Minibinder variants against a Bacillaceae DinB-like domain-containing protein

Target sequence: MLFQQLSFVRMRTLAALDATREDMADVQPEGFQNTIRWNLGHIYTAQENLIHRFIGEEPTLPAHYVELFNANTNPSMWEASPPSLQELRENLAEQTERLKQTFQGRLYEEGDKPFQLGENVTFTTLAEIVNFTIWHEGLHQGTITALKRAQGEEQLFATTTKK

Starting binder: SNKYTYVELALDFIIDTYLNGHGGTKKEAQAEARELLQAFLDTLSKEEVEAAIEYGKKNLKDPGMKFVYEYAKEYLKNQ

Modelled complex:
Amino acid sequence: MLFQQLSFVRMRTLAALDATREDMADVQPEGFQNTIRWNLGHIYTAQENLIHRFIGEEPTLPAHYVELFNANTNPSMWEASPPSLQELRENLAEQTERLKQTFQGRLYEEGDKPFQLGENVTFTTLAEIVNFTIWHEGLHQGTITALKRAQGEEQLFATTTKK
Amino acid sequence: SNKYTYVELALDFIIDTYLNGHGGTKKEAQAEARELLQAFLDTLSKEEVEAAIEYGKKNLKDPGMKFVYEYAKEYLKNQ
Repeated sequence: MLFQQLSFVRMRTLAALDATREDMADVQPEGFQNTIRWNLGHIYTAQENLIHRFIGEEPTLPAHYVELFNANTNPSMWEASPPSLQELRENLAEQTERLKQTFQGRLYEEGDKPFQLGENVTFTTLAEIVNFTIWHEGLHQGTITALKRAQGEEQLFATTTKK
Repeated sequence: SNKYTYVELALDFIIDTYLNGHGGTKKEAQAEARELLQAFLDTLSKEEVEAAIEYGKKNLKDPGMKFVYEYAKEYLKNQ
């Protein structure tokens, strides 16, 4: 169930990426704090961190993703060259199946401590963390579509009619 | 991972909210992040709040880390 939802949201993220030109990816419109490229890298990087570190494991991230896309970054702070949209696409496309193969049989595992955001927001199982990452991806996907609209882009997502 | 990884994971989400916003203006994102941080710190022991302060202190030139540092220090004073 959860990995079907995760696959669906990723399919929409990849469709948004496929409708993005390189010359759009680093435009930061007025009122926005980041860019399309940052949101794509952050989706990848945040999912690796949340899922692995919640259960006491360390993710293996591509070169520079930590300094480019971690929670404490945005494009105005960049000192390393960001990856191309093609590299991001390749990493995003493989991530879902790899995480499914690694973690689908482990969804009831508990972290050493709960992930807690207040008295009413407490996640104790890996299933709950995976579910949180689905929401988080959807949030950043929405930001990507807003960034595209702010640039006057008519096509937010690539279509499947072109086979 | 370290003894306070769970504190750092929650703080990373709050910092992301502060720095990058989630569909709102910068002012709205910072207000949301403040509310999240207050609610989170209310769940922590004194030792865990001190760990949050030390986490923010690691990079005071980063606005998100500075936000955590300053807020958690003030929070601890008011306990």

All structures and binding effects here were computed, and would need confirming by experiment.

1. The first design changed Tyr6 to His and Leu19 to Asn in binder helix 1. Tyr6 had touched target Lys113, and Leu19 target Asn72 and Met77. Predicted affinity rose sharply over the start, and both substitutions were kept. His6 still met Lys113, while Asn19 only grazed target Gln33 and Ala71. Binder Ile15 gained contact with Ala71 and binder Lys61 with Met77, so the benefit may have come from neighbours settling differently.

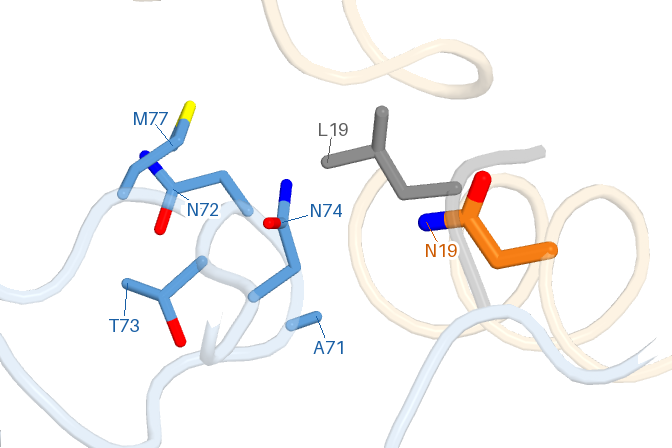
Leu19 to Asn, with the old side chain gray, the new one orange, and target residues including Ala71, Asn72 and Met77 blue. These views use one predicted model apiece and draw its polar contacts as dashes; the description keeps to bonds found in a majority of the models.

2. Lys61 to Asn and Asp62 to Ile altered a binder loop, where they had rested on target Met77 and Asn72, respectively. Modelled affinity decreased greatly relative to the best design so far. Ile62 stayed against Asn72, but Asn61 hardly reached Met77, and binder Asn59 and Met65 lost their hold on Asn72. The pair probably unsettled this whole region.

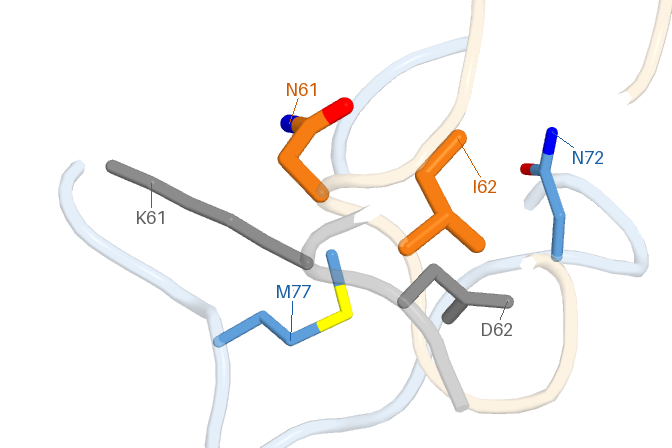
Lys61 to Asn and Asp62 to Ile near target Asn72 and Met77, with the old binder overlaid on the new pose.

3. Phe40 to Tyr in helix 2 accompanied Met65 to Tyr in helix 4. Phe40 had lain against target Gln116 and Leu117, and Met65 against target Asn72. Together they lowered predicted affinity substantially. Tyr65 retained Asn72, but Tyr40 lost Leu117, and contacts shifted elsewhere. An added hydroxyl may have been unwelcome beside that nonpolar leucine.

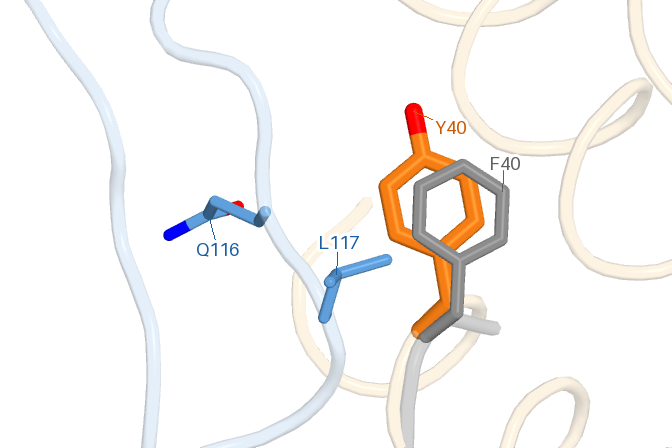
Phe40 to Tyr beside target Gln116 and Leu117.

4. Phe13 to Leu in helix 1 was paired with Pro63 to Thr in helix 4. Phe13 had nestled among target Leu117, Phe132 and Trp135, while Pro63 had brushed target Gln33. Judged against the best design so far, the pair conferred little change in computed binding and was not kept. Thr63 had no stable contact. Leu13 reached the same hydrophobic partners as the ring, suggesting that aromaticity was dispensable.

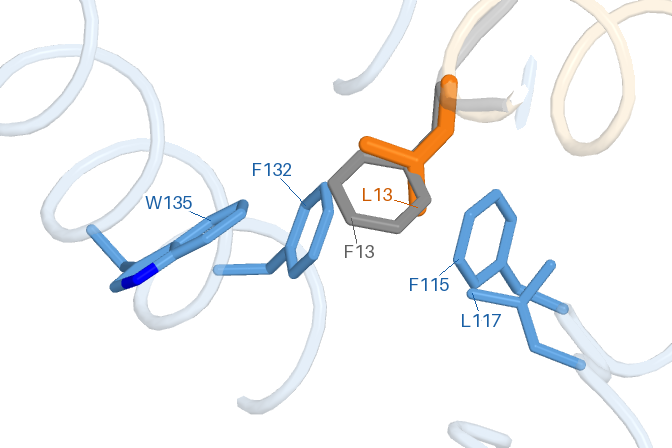
Phe13 to Leu among target Phe115, Leu117, Phe132 and Trp135.

5. This design combined Leu9 to Phe in helix 1 with Lys26 to Thr in helix 2. Leu9 had contacted target Leu50, Arg53, Phe54 and Phe115, and Lys26 had skimmed target Gln33. The pair was predicted to be detrimental to binding. Phe9 traded Arg53 for target Ile129, Thr26 made no lasting contact, and binder Ser1 lost its hydrogen bond to target Glu58. The larger ring may have displaced the beginning of the helix.

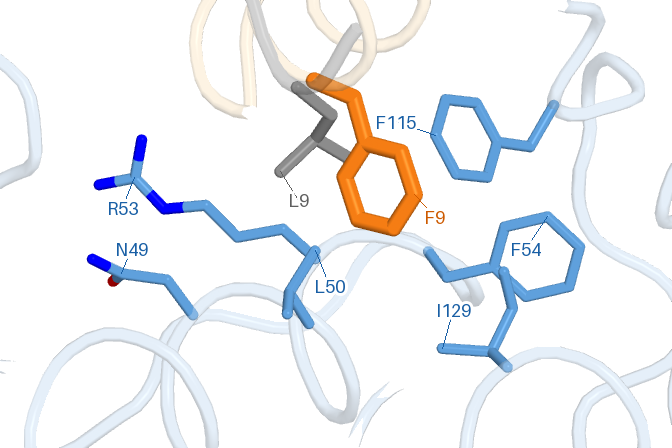
Leu9 to Phe among target Leu50, Arg53, Phe54, Phe115 and Ile129.

6. Ala10 to Pro in helix 1 came with Gly24 to Leu in the following loop. Ala10 had lightly touched target Phe115, Gln116 and Leu117, and Gly24 had no regular partner. Given these substitutions, binding was expected to improve, and both were carried forward. Pro10 settled against Phe115, Leu24 grazed target Gln33, and binder Phe13 and Asp16 gained packing against target His136 and His42, respectively. Closer seating may have helped, though neither substitution was tested alone.

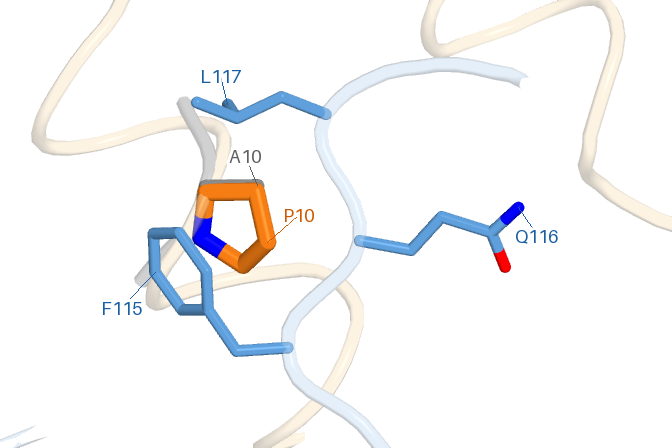
Ala10 to Pro beside target Phe115, Gln116 and Leu117.

7. Glu8 to Leu in helix 1 was tried with Ala39 to Leu in helix 2. Glu8 had formed a salt bridge with target Arg53, and Ala39 had just reached target Leu117 and Gly118. Predicted affinity fell far below that of the best design so far. Leu39 remained marginal and Leu8 found no steady partner, making the lost charge pair the likeliest cause.

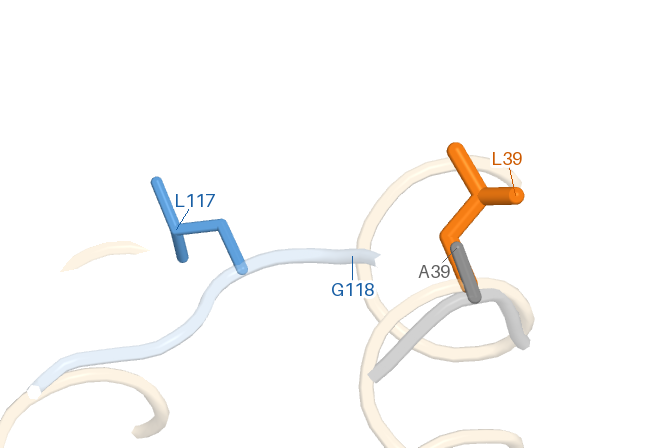
Ala39 to Leu near target Leu117 and Gly118.

8. Pro10 to Ala and Asp16 to Glu both lay in helix 1. Pro10 had touched target Phe115, and Asp16 had hydrogen-bonded to target His42, His136 and His140. Computed affinity increased, and this became the best design so far. Glu16 kept those bonds and added packing against target Ala71 and His136, while the backbone of binder Asn20 bonded to target Asn34. The longer side chain may have reached the histidines more comfortably. Ala10 made only faint contact, but could have relieved helix strain from proline.

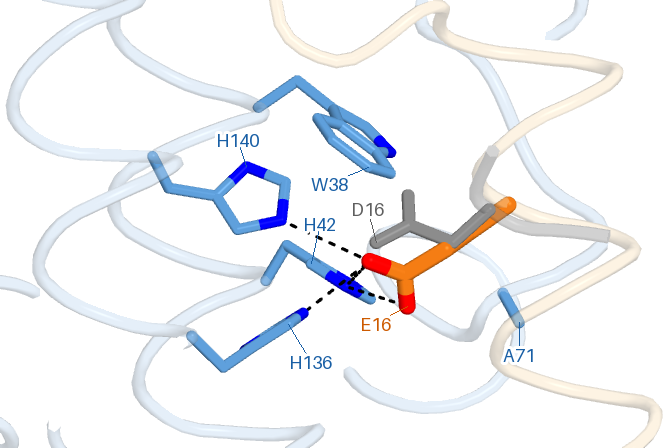
Asp16 to Glu among target Trp38, His42, Ala71, His136 and His140.

9. Phe13 to Ile was joined by Gly21 to Tyr in the loop after helix 1. Phe13 had contacted target Leu117, Phe132, Trp135 and His136, and Gly21 had brushed target Gln33. The pair left predicted affinity about unchanged and was not adopted. Ile13 lost Trp135 and His136, but Tyr21 leaned on Gln33 and binder Ile14 reached Leu117, so gains and losses may have cancelled.

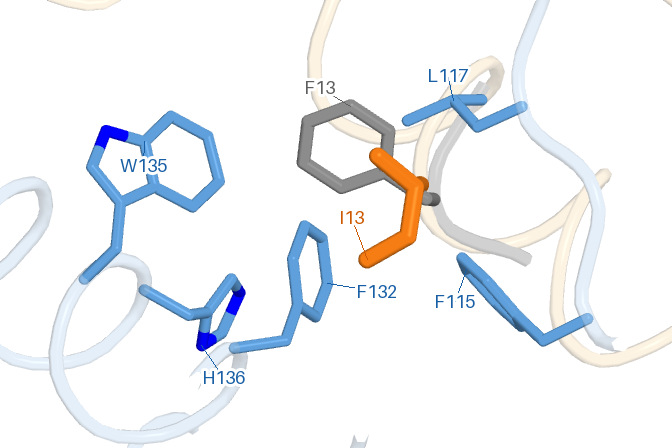
Phe13 to Ile among target Leu117, Phe132, Trp135 and His136.

10. Glu16 to Asp shortened the side chain bonded to the target histidines, while Asp62 to Asn neutralized the loop residue against target Asn72. Compared with the best design so far, they conferred greatly diminished binding in the model. Asn62 kept its contact, but Asp16 scarcely reached the histidines, and binder Asn19 lost its bond to the backbone of target Ala71. The missing hydrogen bonds probably mattered, although aspartate had reached the histidines in earlier designs, so length alone did not explain their loss.

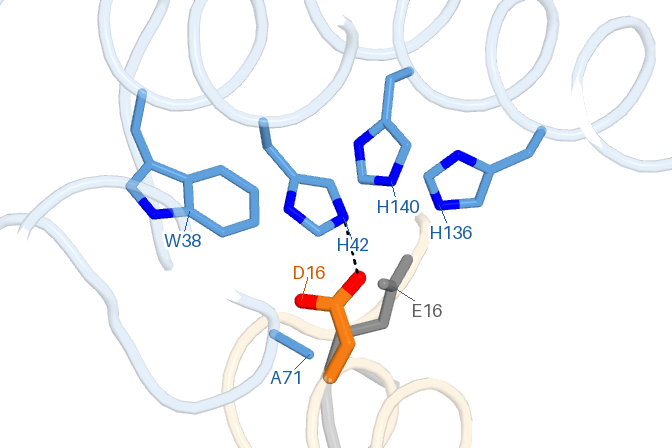
Glu16 to Asp among target Trp38, His42, Ala71, His136 and His140.

11. Glu8 to Asp and Phe40 to Trp replaced the salt-bridge partner of target Arg53 and the ring against target Gln116 and Leu117. The combination was predicted to be strongly detrimental to binding. Asp8 lost the bridge, apparently too short despite its charge. Trp40 hydrogen-bonded to the Gln116 backbone but left Leu117. Either loss could have contributed.

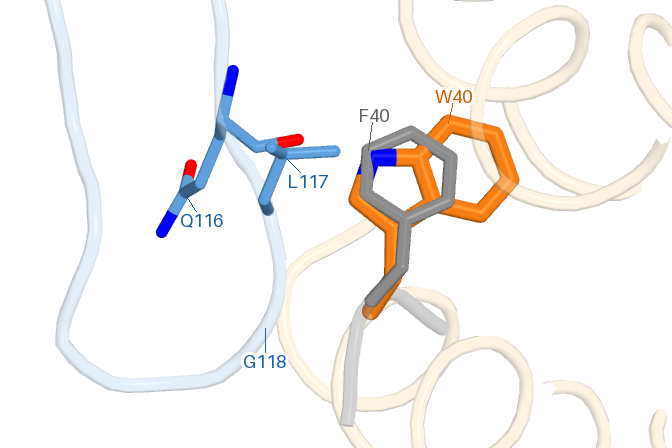
Phe40 to Trp beside target Gln116, Leu117 and Gly118.

12. Glu16 to Asp, at the target histidines, was combined with Phe40 to Leu, at target Gln116 and Leu117. Given this pair, diminished binding was expected. Asp16 held the histidine hydrogen bonds this time but lost packing against target Ala71 and His136, and Leu40 only skimmed target Gln116 and Gly118. Both smaller side chains probably filled their sites less well.

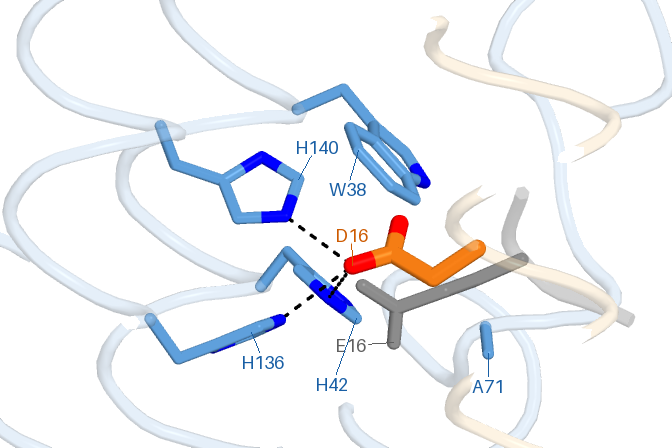
Glu16 to Asp facing target His42, His136 and His140.

13. Leu9 to His was made alongside Ala29 to Tyr in helix 2. Leu9 had sat among target Leu50, Arg53, Phe54 and Phe115, and Ala29 had grazed target Gln33. For this variant, modelled affinity fell steeply. His9 kept only the phenylalanines, and Tyr29 had no persistent contact. A polar ring likely suited this largely hydrophobic patch poorly.

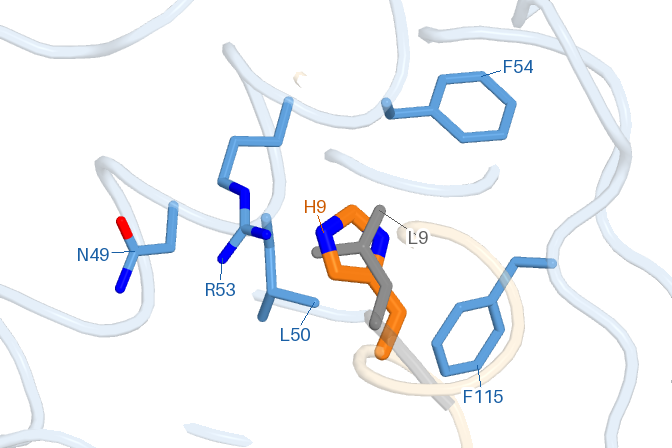
Leu9 to His among target Leu50, Arg53, Phe54 and Phe115.

14. Ala10 to Phe and Phe13 to Leu sat a helical turn apart. Ala10 had brushed the target strand from Phe115 to Leu117, and Phe13 had met target Leu117, Phe132, Trp135 and His136. Predicted affinity decreased greatly relative to the best design so far. Phe10 pressed on Phe115 and Leu117, while Leu13 touched only Phe115 and Phe132. Since Leu13 was tolerated in design 4, albeit in a different background, crowding by Phe10 was a plausible cause.

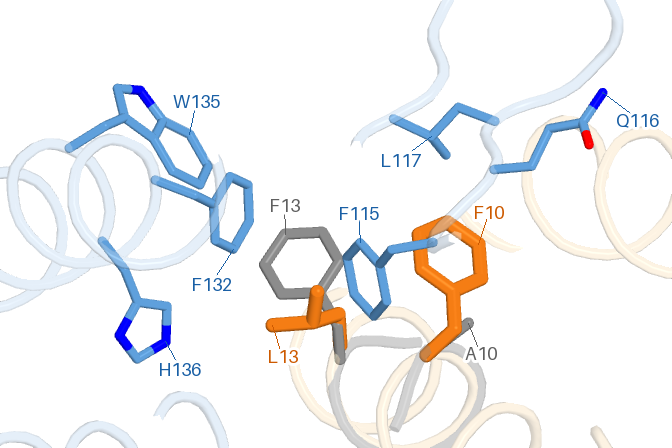
Ala10 to Phe and Phe13 to Leu near target Phe115, Leu117, Phe132, Trp135 and His136.

15. Phe13 to His, at the same hydrophobic patch, came with Thr25 to His, a loop position that had lightly touched target Gln33. The pair lowered computed affinity. His13 kept target Leu117, Phe132 and Trp135 but lost target His136, and His25 had no stable partner. Burying a polar side chain at position 13 may have been costly despite the similar contacts.

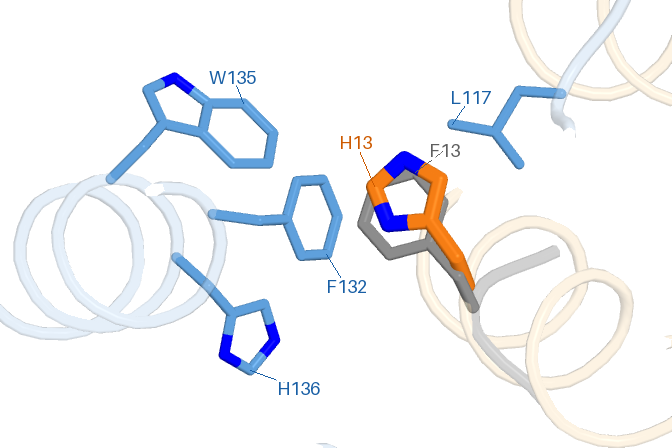
Phe13 to His among target Leu117, Phe132, Trp135 and His136.

16. Ser1 to Gln at the binder's N terminus was paired with Thr25 to Leu. Ser1 had touched target Gly56 and hydrogen-bonded to target Glu58, and Thr25 had grazed target Gln33. Judged against the best design so far, the pair conferred weaker predicted binding. Gln1 barely reached its neighbours, and Leu25 made no steady contact. The lost Glu58 bonds offered one explanation, though replacing Thr25 could have hurt both here and in design 15.

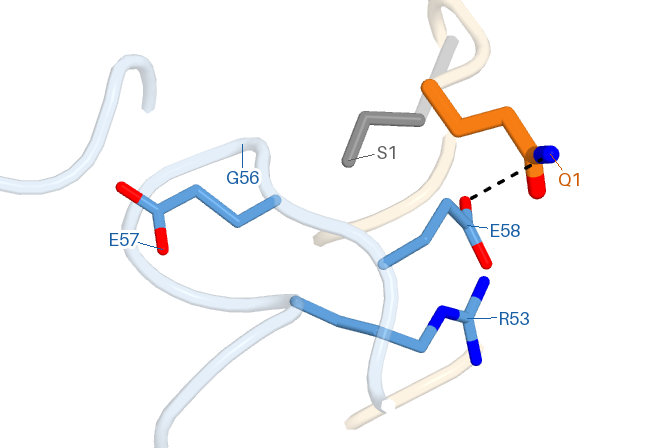
Ser1 to Gln near target Arg53, Gly56, Glu57 and Glu58.

Design 8 was the best overall, with a confidently modelled interface and predicted binding far better than the start. It carried Tyr6 to His, Asp16 to Glu, Leu19 to Asn and Gly24 to Leu.

Final binder: SNKYTHVELALDFIIETYNNGHGLTKKEAQAEARELLQAFLDTLSKEEVEAAIEYGKKNLKDPGMKFVYEYAKEYLKNQ

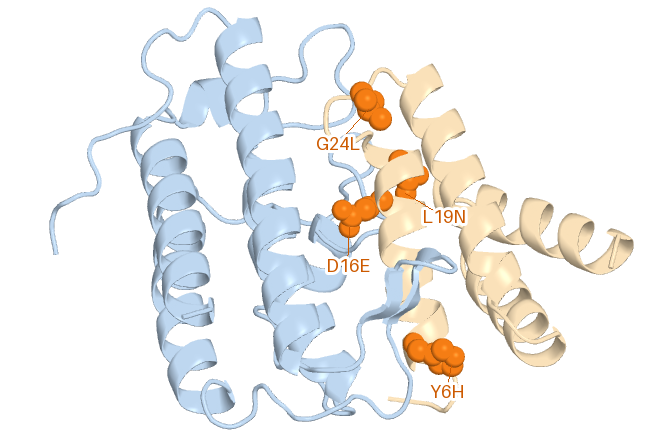
The final complex, with the target pale blue, the binder pale orange, and side chains that differ from the start as orange spheres.

The predictions favored an interface carried mainly by binder helix 1. Its polar anchors were Glu8, long enough to pair with target Arg53, and Glu16, bonded to target His42, His136 and His140. Between them, the favored side chains were a medium-sized hydrophobe, leucine, at position 9, a small residue at 10, and a nonpolar one at 13, where leucine and isoleucine each matched phenylalanine in one pairing. Outside that helix, the models preferred Phe40 against target Gln116 and Leu117, Ser1 at target Glu58, and an unchanged Lys61 and Asp62 loop.

Designs fared worse in prediction when they shortened either glutamate, removed the charge at 8, put histidine at 9 or 13, put phenylalanine at 9 or 10, or replaced Phe40 with tyrosine, tryptophan or leucine. Because substitutions came in pairs, these preferences for individual positions remained inferences.